# Designing an antibody Fv against a bacterial chaperone

This site on a gammaproteobacterial chaperone posed a mixed chemical problem. Small residues and exposed backbone offered little to wrap around, while a tyrosine and nearby acidic and basic side chains each called for a different kind of partner.

Target sequence: MKKTPLEEAIYAVGSARALAERIGVTSMAITQWKRRGVPAHRVHSIVAACSGAVSAQDLRPDIFRAAMTT

Starting Fv: VH: EVQLVQSGAEVKKPGASVKVSCKASGYTFTRSHIHWVRQAPGQGLEWIGGIAPRFGTTKYRQKFQGRVTMTADTSTSTVYMELSSLRSEDTAVYYCARLPVRVAGRYVVYGMDVWGQGTLVTVSS VL: DVQVTQSPSSLSASVGDRVTITCRSSQSILESNSFMDLSWYLHKPGKAPQLLIYEVSTRASGVPDRFSGSGSGTDFTLTISSLQPEDFATYYCMQDLNQILTFGQGTKVEIK

Computed backbone of the complex, before any changes:
């Protein structure tokens, strides 16, 4: 079973509580995002908080596209 | 080459503490977690705990909670495990191992792929 | 609180034999919104453990094709298709549940 992108971010930081603290939200917010998806305005905060373990495209592919390559 | 090099063997009396070091080289130190695993004579492998060096986050097996402390020094790429209130049953070989962390767009080994050489800790009267 | 049980605890085999070791977890890795991983390690006296398989079935770099892993839910298997002299060792499965790691008790593979 593969982790979801949010679960990969949690794993990289060490816990949901640790991720929540680094973003400035509650652990409950992280739990709700597992069910409802990551809010668009939080995507970049998560990427920064986990030091790029996941990308914005990983978290919200419906909003963010992979960088184009030449 | 990726390496984890541990500090040398220790002999301790019951009630003392031991601090084992694990120095990493050959990879980006903050892109892996470090876990500690021991094997007592005649026993299997036993996980003690782990640390995420970039974030300082630790997790410990419940039976070691209150007796173990793991720390990381990113400036020296070194992790330390300190075990206090030693008992004879803590006699074991102690290993550190890295567990790589995902980086977006890169392949990652999701297992403890590199281990230190082990550190014998002997607790005797 | 996860329990991980290997079977058998030991076995005797000859070079060329097919060897199967099972690992059973008290908690399923198939639960929604949770993820567990299972890996296999080889350990010889006097040496550090060696990663064989991660993510249930992915061979680590440099691990020969004779090693394969399979399973799902609570039941997992390591198979050695044709045992070689260097394969006599103790084998461990290890479950990673949200970075709480649990080893099975080990399976010693001995020469017959």
């Amino acid at each position: 079973m593969k982790k979801t992108p949010l679960e990969e971010a949690i794993y990289a930081v060490g816990s949901a509580r640790a991720l929540a603290e680094r973003i400035g939200v509650t652990s409950m917010a992280i739990t709700q995002w597992k069910r409802r998806g990551v809010p668009a305005h939080r995507v970049h905060s998560i990427v920064a908080a986990c030091s790029g373990a996941v990308s914005a495209q990983d978290l919200r592919p419906d909003i963010f596209r992979a960088a184009m390559t030449t | 080459e990726v390496q984890l090099v541990q500090s040398g063997a220790e002999v301790k009396k019951p009630g003392a503490s031991v601090k084992v070091s694990c120095k990493a080289s050959g990879y980006t130190f903050t892109r892996s977690h470090i876990h500690w695993v021991r094997q007592a004579p005649g026993q299997g492998l036993e996980w003690i705990g782990g640390i995420a060096p970039r974030f300082g986050t630790t997790k410990y097996r419940q039976k070691f909670q209150g007796r173990v402390t793991m720390t990381a020094d990113t400036s020296t790429s070194t992790v330390y495990m300190e075990l206090s209130s030693l008992r004879s049953e803590d006699t074991a070989v102690y290993y550190c191992a890295r567990l790589p962390v995902r980086v977006a767009g890169r392949y990652v080994v999701y297992g403890m792929d590199v281990w230190g050489q082990g550190t014998l800790v002997t607790v005797s009267s | 609180d996860v329990q991980v049980t290997q079977s058998p605890s030991s076995l005797s085999a000859s070079v060329g034999d097919r060897v199967t070791i099972t690992c059973r977890s008290s908690q399923s890795i198939l639960e929604s919104n949770s993820f567990m991983d299972l890996s296999w390690y080889l350990h010889k006296p006097g040496k550090a453990p060696q990663l064989l398989i991660y993510e249930v079935s992915t061979r680590a770099s440099g691990v020969p094709d004779r090693f394969s892993g399979s399973g799902s839910g609570t039941d997992f298997t390591l198979t050695i298709s044709s045992l070689q002299p260097e394969d006599f060792a103790t084998y461990y499965c290890m479950q990673d549940l949200n970075q709480i790691l649990t080893f099975g008790q080990g399976t010693k593979v001995e020469i017959k």

Every structure and binding effect here was a computed estimate, and none was measured. Binder residues carry VH or VL, and all others belong to the target. Numbering is sequential along each chain.

At the start, VH Phe55 lay against Ala12, Val13, Arg22 and Cys50, while VH Leu99, VL Asp96 and VL Gln99 surrounded Tyr11. CDR-H3 also reached Glu8, Asp58 and the Gly52 loop, and CDR-L1 met the N-terminus. Each variant was built on the working design, meaning the best so far, and compared with it.

## The Gly52 loop, Glu8 and the N-terminus

VH A104N with VL I29F was predicted to bind about as tightly as the working design, which stayed unchanged. VH Ala104 had made backbone hydrogen bonds to Gly52 and Ala53 and rested against Val54 and Ser55. Asparagine kept only the Gly52 bond, and VL Phe29 found no stable partner. A new salt bridge from VH Arg102 to Glu8 may have offset the losses.

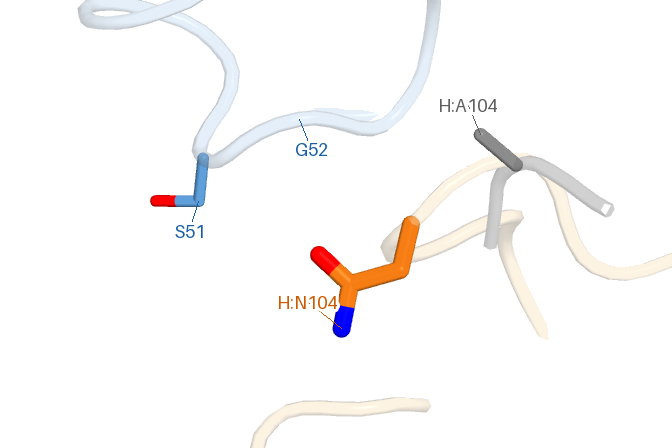
VH A104N near Ser51 and Gly52, with the old binder overlaid on the new pose, the old side chain gray, the new one orange and target residues blue. Only one of the repeated predictions is pictured each time, with dashes for its possible hydrogen bonds; the text follows the consensus of the predictions, so the two can differ.

The variant with VH Y110R, VL F35Y and VL N98D was classed as likely affinity-enhancing and became the working design. VH Arg110 replaced a hydrogen bond to Glu8 with a salt bridge, a natural match for a carboxylate. VL Tyr35 touched only Lys3, where phenylalanine had also covered Met1 and Lys2, and VL 98 had no consistent contact before or after. The charge pair was a plausible cause, though it was not tested alone.

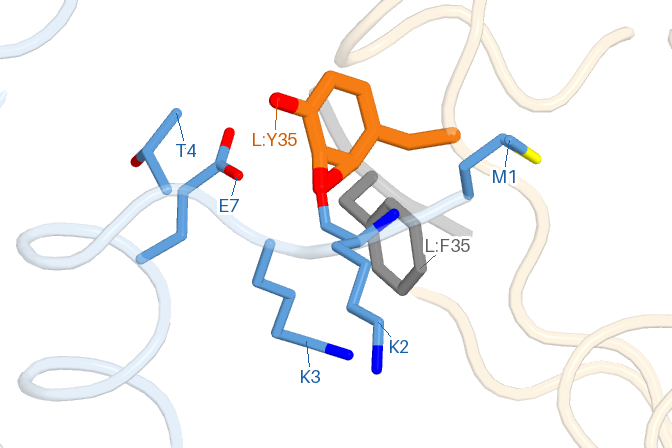
VL F35Y beside Met1, Lys2, Lys3, Thr4 and Glu7, with the old binder overlaid on the new pose.

## The Val13 patch and Tyr11

For VH F55S, L99V and R102Q, the predicted outcome was a large loss of affinity. The complex could not be modelled reliably, so only the old contacts offered clues. Serine removed the ring from the Val13 patch, valine shortened a partner of Tyr11, and glutamine lacked the charge that had paired with Asp58. Any of these could have mattered.

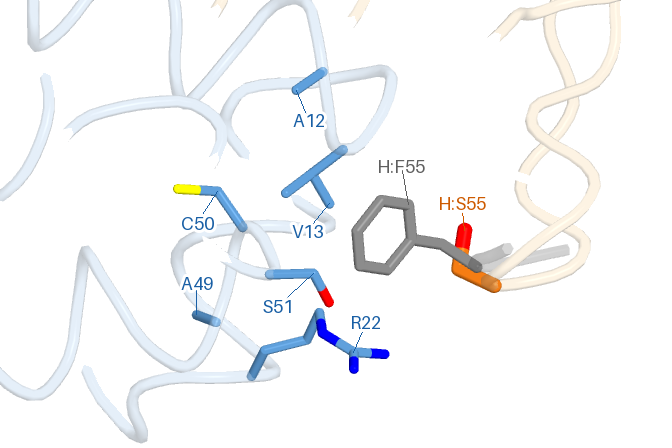
VH F55S placed on the earlier pose, among Ala12, Val13, Arg22 and Cys50.

VH L99Y and A104L with VL M36W came out much looser in the prediction. VH Tyr99 still lay against Tyr11, and VL Trp36 made fuller contact with Met1. VH Leu104 kept only the Gly52 bond, but asparagine had done the same in a neutral variant, so the contacts did not readily explain the drop.

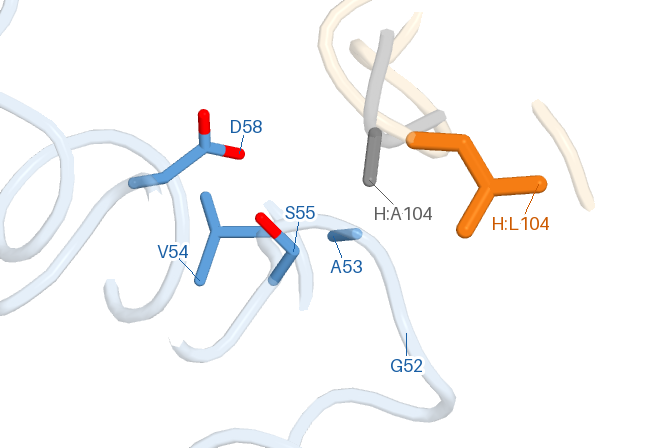
VH A104L beside Gly52, Ala53, Val54, Ser55 and Asp58.

## The helix end and its neighbours

The pair VH H33W and R110N was computed to be affinity-enhancing, and both edits were carried forward. Tryptophan preserved histidine's hydrogen bond to the Ala12 backbone and shifted its packing from Tyr11 and Ala12 to Gly14. Glycine leaves room for a broad ring to approach the main chain, which may have helped. VH Asn110 gave up the Glu8 salt bridge for a hydrogen bond to Tyr11, so either edit could have contributed.

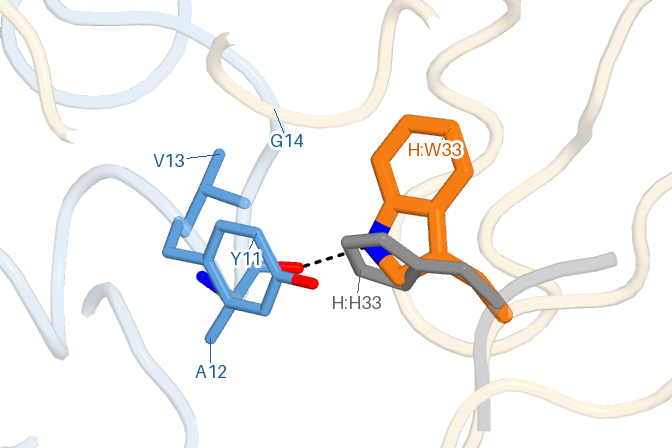
VH H33W next to Tyr11, Ala12, Val13 and Gly14.

With VH F55H and VL D98S, the prediction was a steep loss of affinity. No dependable pose emerged. VL Asp98 had only grazed Ile10, Tyr11 and Gly14, whereas VH Phe55 had covered the Val13 patch and now Ser51 too. A smaller, more polar ring on that largely nonpolar surface seemed the likelier problem.

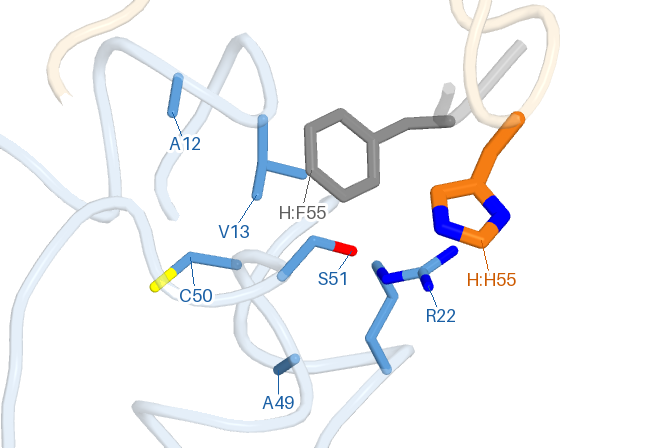
VH F55H placed on the earlier pose, near Ala12, Val13, Arg22, Cys50 and Ser51.

## Between Glu8 and Asp58

VH F55L and R102H with VL S34E were expected to bind far more loosely than the working design. The new pose was too uncertain to interpret. VH Arg102 had lain along Glu8 and paired with Asp58, a job poorly suited to a shorter, mostly neutral histidine. Leucine kept VH 55 hydrophobic but lost the flat ring, and VL Ser34 had had no stable contact to lose.

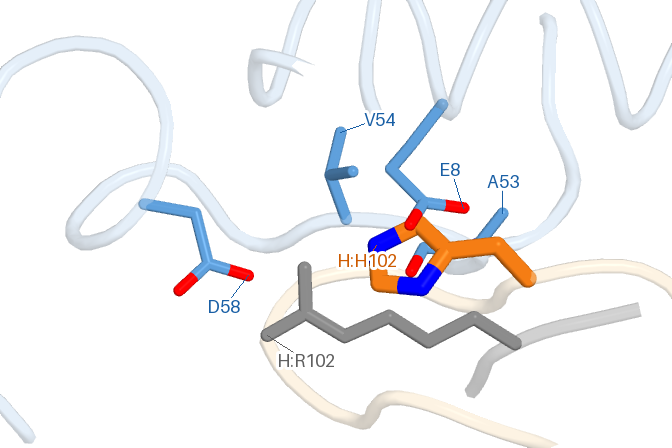
VH R102H placed on the earlier pose, with Glu8, Ala53, Val54 and Asp58.

The combination of VH R102N, VH N110Y and VL Q99F was modelled as strongly affinity-reducing. Again there was no trustworthy structure. Asparagine could not replace the Asp58 salt bridge, and the other edits removed two amides that had hydrogen-bonded to Tyr11, in the case of VL Gln99 to its backbone.

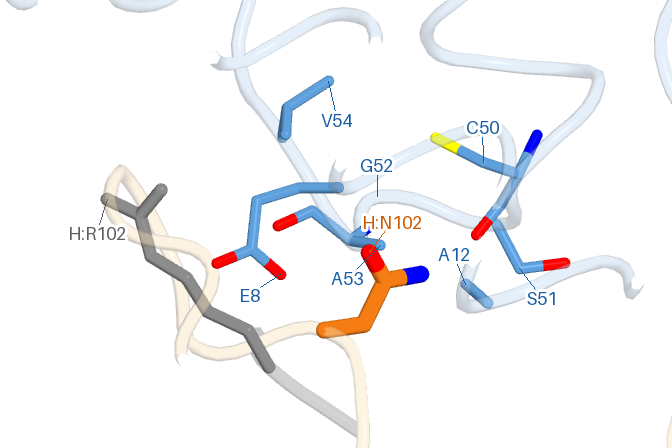
VH R102N placed on the earlier pose, near Glu8, Ala12 and the stretch from Cys50 to Val54.

## The backbone from Tyr11 to Gly14

For VH L99R, VH A104G and VL Q99M, a large loss of affinity was predicted. VH Arg99 traded packing against Tyr11 for a hydrogen bond, while VL Met99 touched Tyr11 and Gly14 but lost the backbone bond. VH Gly104 retained both main-chain bonds without the packing on Val54 and Ser55. VH Lys59 also lost its bond to Gly14, so several small disruptions may have added up.

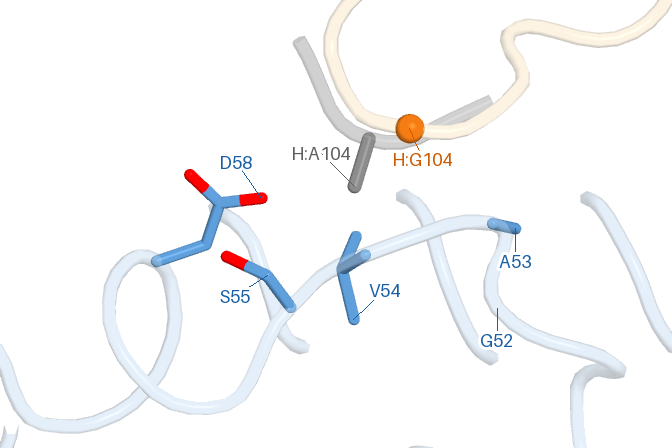
VH A104G alongside Gly52, Ala53, Val54, Ser55 and Asp58.

VH W33V, R54Y and V103Y gave much looser modelled binding. Valine could not supply tryptophan's hydrogen bond to Ala12 and no longer reached Gly14. VH Tyr54 stayed against Ser51 without arginine's hydrogen bond, and VH 103 remained at the fringe. With the bond from VH Lys59 to Gly14 also gone, weaker polar anchoring was a reasonable explanation.

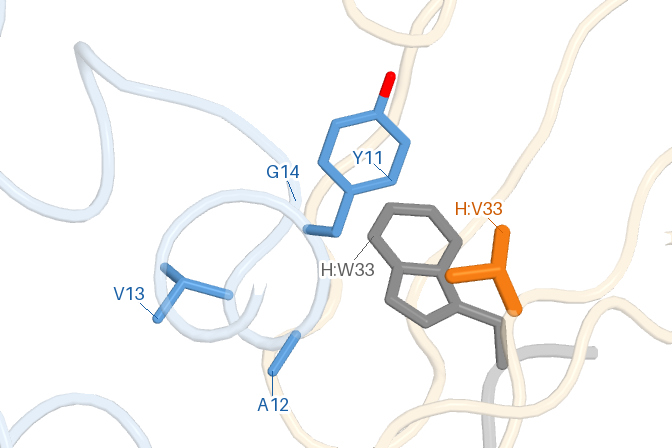
VH W33V facing Tyr11, Ala12, Val13 and Gly14.

The variant with VH T57S and VL S34G was computed to be sharply affinity-reducing. Serine kept the hydrogen bond to the Val13 backbone but, lacking threonine's methyl group, lost the packing there. VL Gly34 only brushed Met1 and may have loosened CDR-L1, where VL Glu31 moved near the like-charged Glu7 and VL Asn33 switched its bond from Lys34 to Lys2. These were modest changes for so large a drop.

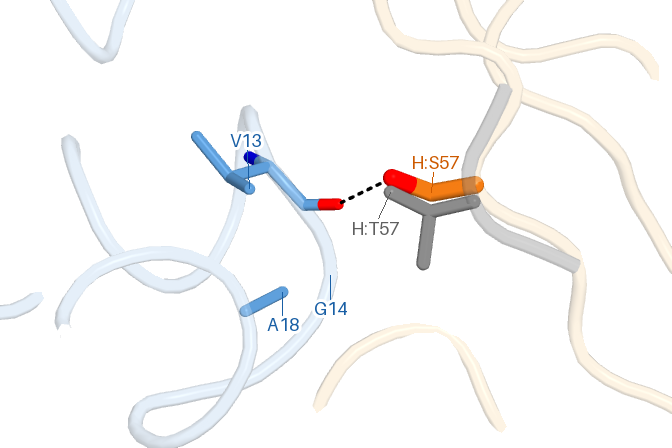
VH T57S near Val13, Gly14 and Ala18.

## Glu8 and the surface around Ser51

For VH V103F and N110R, the predicted outcome was a gain of affinity, and both edits joined the working design. Phenylalanine settled onto Gly52, which valine had hardly reached, and arginine exchanged the Tyr11 hydrogen bond for the Glu8 salt bridge. VL Glu31 also paired with Lys3, despite sitting near Glu7, and VL Ser32 bonded to Glu7. Together these gains apparently outweighed VH Ala104's lost packing on Val54 and Ser55.

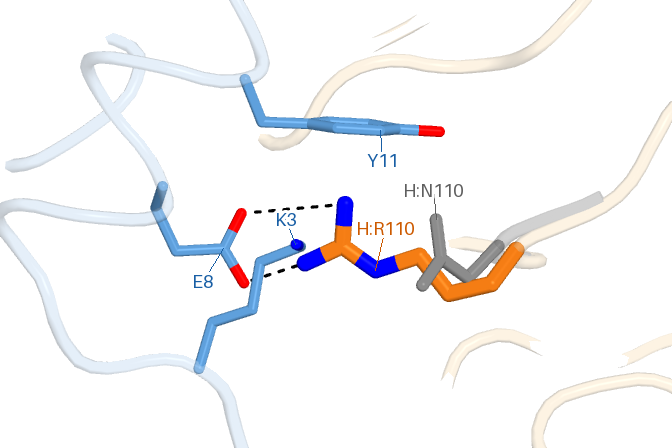
VH N110R with Lys3, Glu8 and Tyr11.

VH R54L with L99Y was predicted to be far looser. Leucine touched Cys50 and Ser51 but lost the Ser51 hydrogen bond. VH Tyr99 still met Tyr11, yet VH Trp33 moved its backbone bond from Ala12 to Tyr11, and VH Phe55 came away from Ala12 and Cys50. A bulkier residue at VH 99 may have displaced its neighbours, which would also fit the earlier L99Y variant.

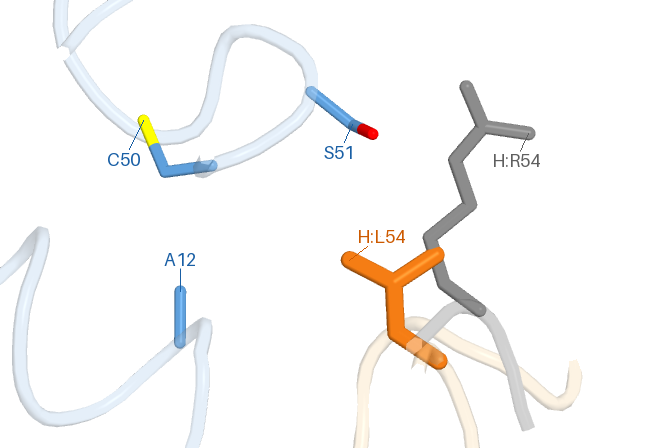
VH R54L beside Ala12, Cys50 and Ser51.

The pair VH T57A and F103Y was classed as strongly affinity-reducing in the prediction. Alanine had no hydroxyl for the Val13 backbone and made little contact there. Tyrosine only skimmed Gly52 and Ala53, losing phenylalanine's packing. The bonds from VL Glu31 to Lys3 and VL Ser32 to Glu7 disappeared too, suggesting a cost spread across the interface.

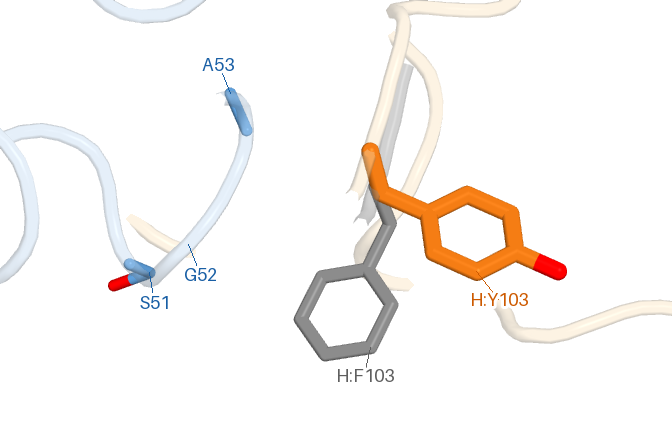
VH F103Y near Ser51, Gly52 and Ala53.

For VH F55W with VL S32R, the expected outcome was a loss of affinity, though a less severe one. Tryptophan retained most of phenylalanine's packing and added hydrogen bonds to Arg22 and the Ala49 backbone, but VH Thr57 no longer packed against Val13. VL Arg32 lost serine's bond to Glu7 without forming a salt bridge, and VL Glu31 parted from Lys3. The cost could have arisen in either chain.

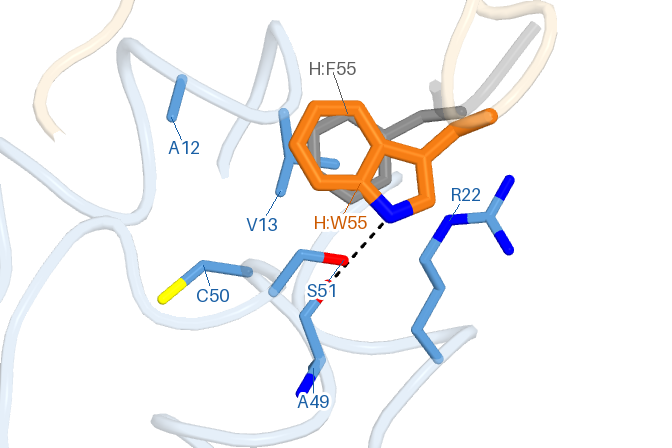
VH F55W among Ala12, Val13, Arg22, Ala49, Cys50 and Ser51.

## The whole interface

The best design was the variant that introduced VH V103F and N110R. Relative to the start it carried VH H33W, V103F and Y110R plus VL F35Y and N98D, and it was predicted to bind far better, with a confidently modelled interface.

Final Fv: VH: EVQLVQSGAEVKKPGASVKVSCKASGYTFTRSWIHWVRQAPGQGLEWIGGIAPRFGTTKYRQKFQGRVTMTADTSTSTVYMELSSLRSEDTAVYYCARLPVRFAGRYVVRGMDVWGQGTLVTVSS VL: DVQVTQSPSSLSASVGDRVTITCRSSQSILESNSYMDLSWYLHKPGKAPQLLIYEVSTRASGVPDRFSGSGSGTDFTLTISSLQPEDFATYYCMQDLDQILTFGQGTKVEIK

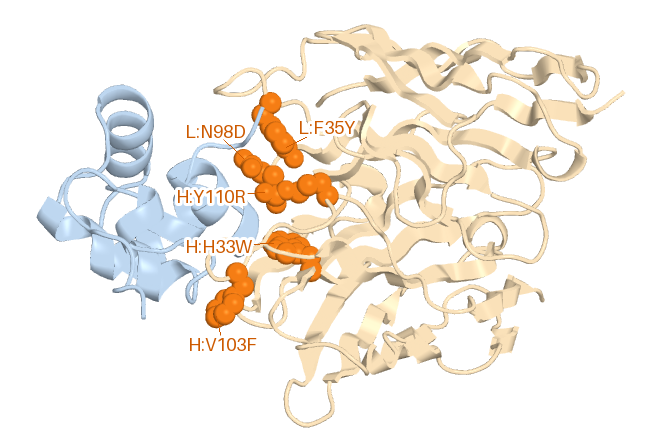
The final complex, with the target pale blue, the binder pale orange and side chains that differ from the start as orange spheres.

The predictions favored rings against the target's small residues: tryptophan at VH 33 over Gly14, phenylalanine at VH 55 on the Val13 patch and phenylalanine at VH 103 on Gly52. They also favored hydrogen bonds to exposed backbone from VH Trp33, Thr57, Lys59 and Ala104 and from VL Gln99. Tyr11 was best served by VH Leu99 alongside the polar VL Asp96 and Gln99.

Arginine suited VH 54 for Ser51, VH 102 for Glu8 and Asp58, and VH 110 for Glu8, although asparagine at VH 110 also appeared in an improved variant. Near the N-terminus, the preferred design used VL Tyr35 for packing and VL Glu31, Ser32 and Asn33 for polar contacts.

Because edits always came in groups, no single preference was proven. Still, the predictions argued against variants that shrank VH Phe55, removed the arginine at VH 54 or 102, replaced VH Leu99 or VL Gln99, or trimmed VH Trp33 or Thr57.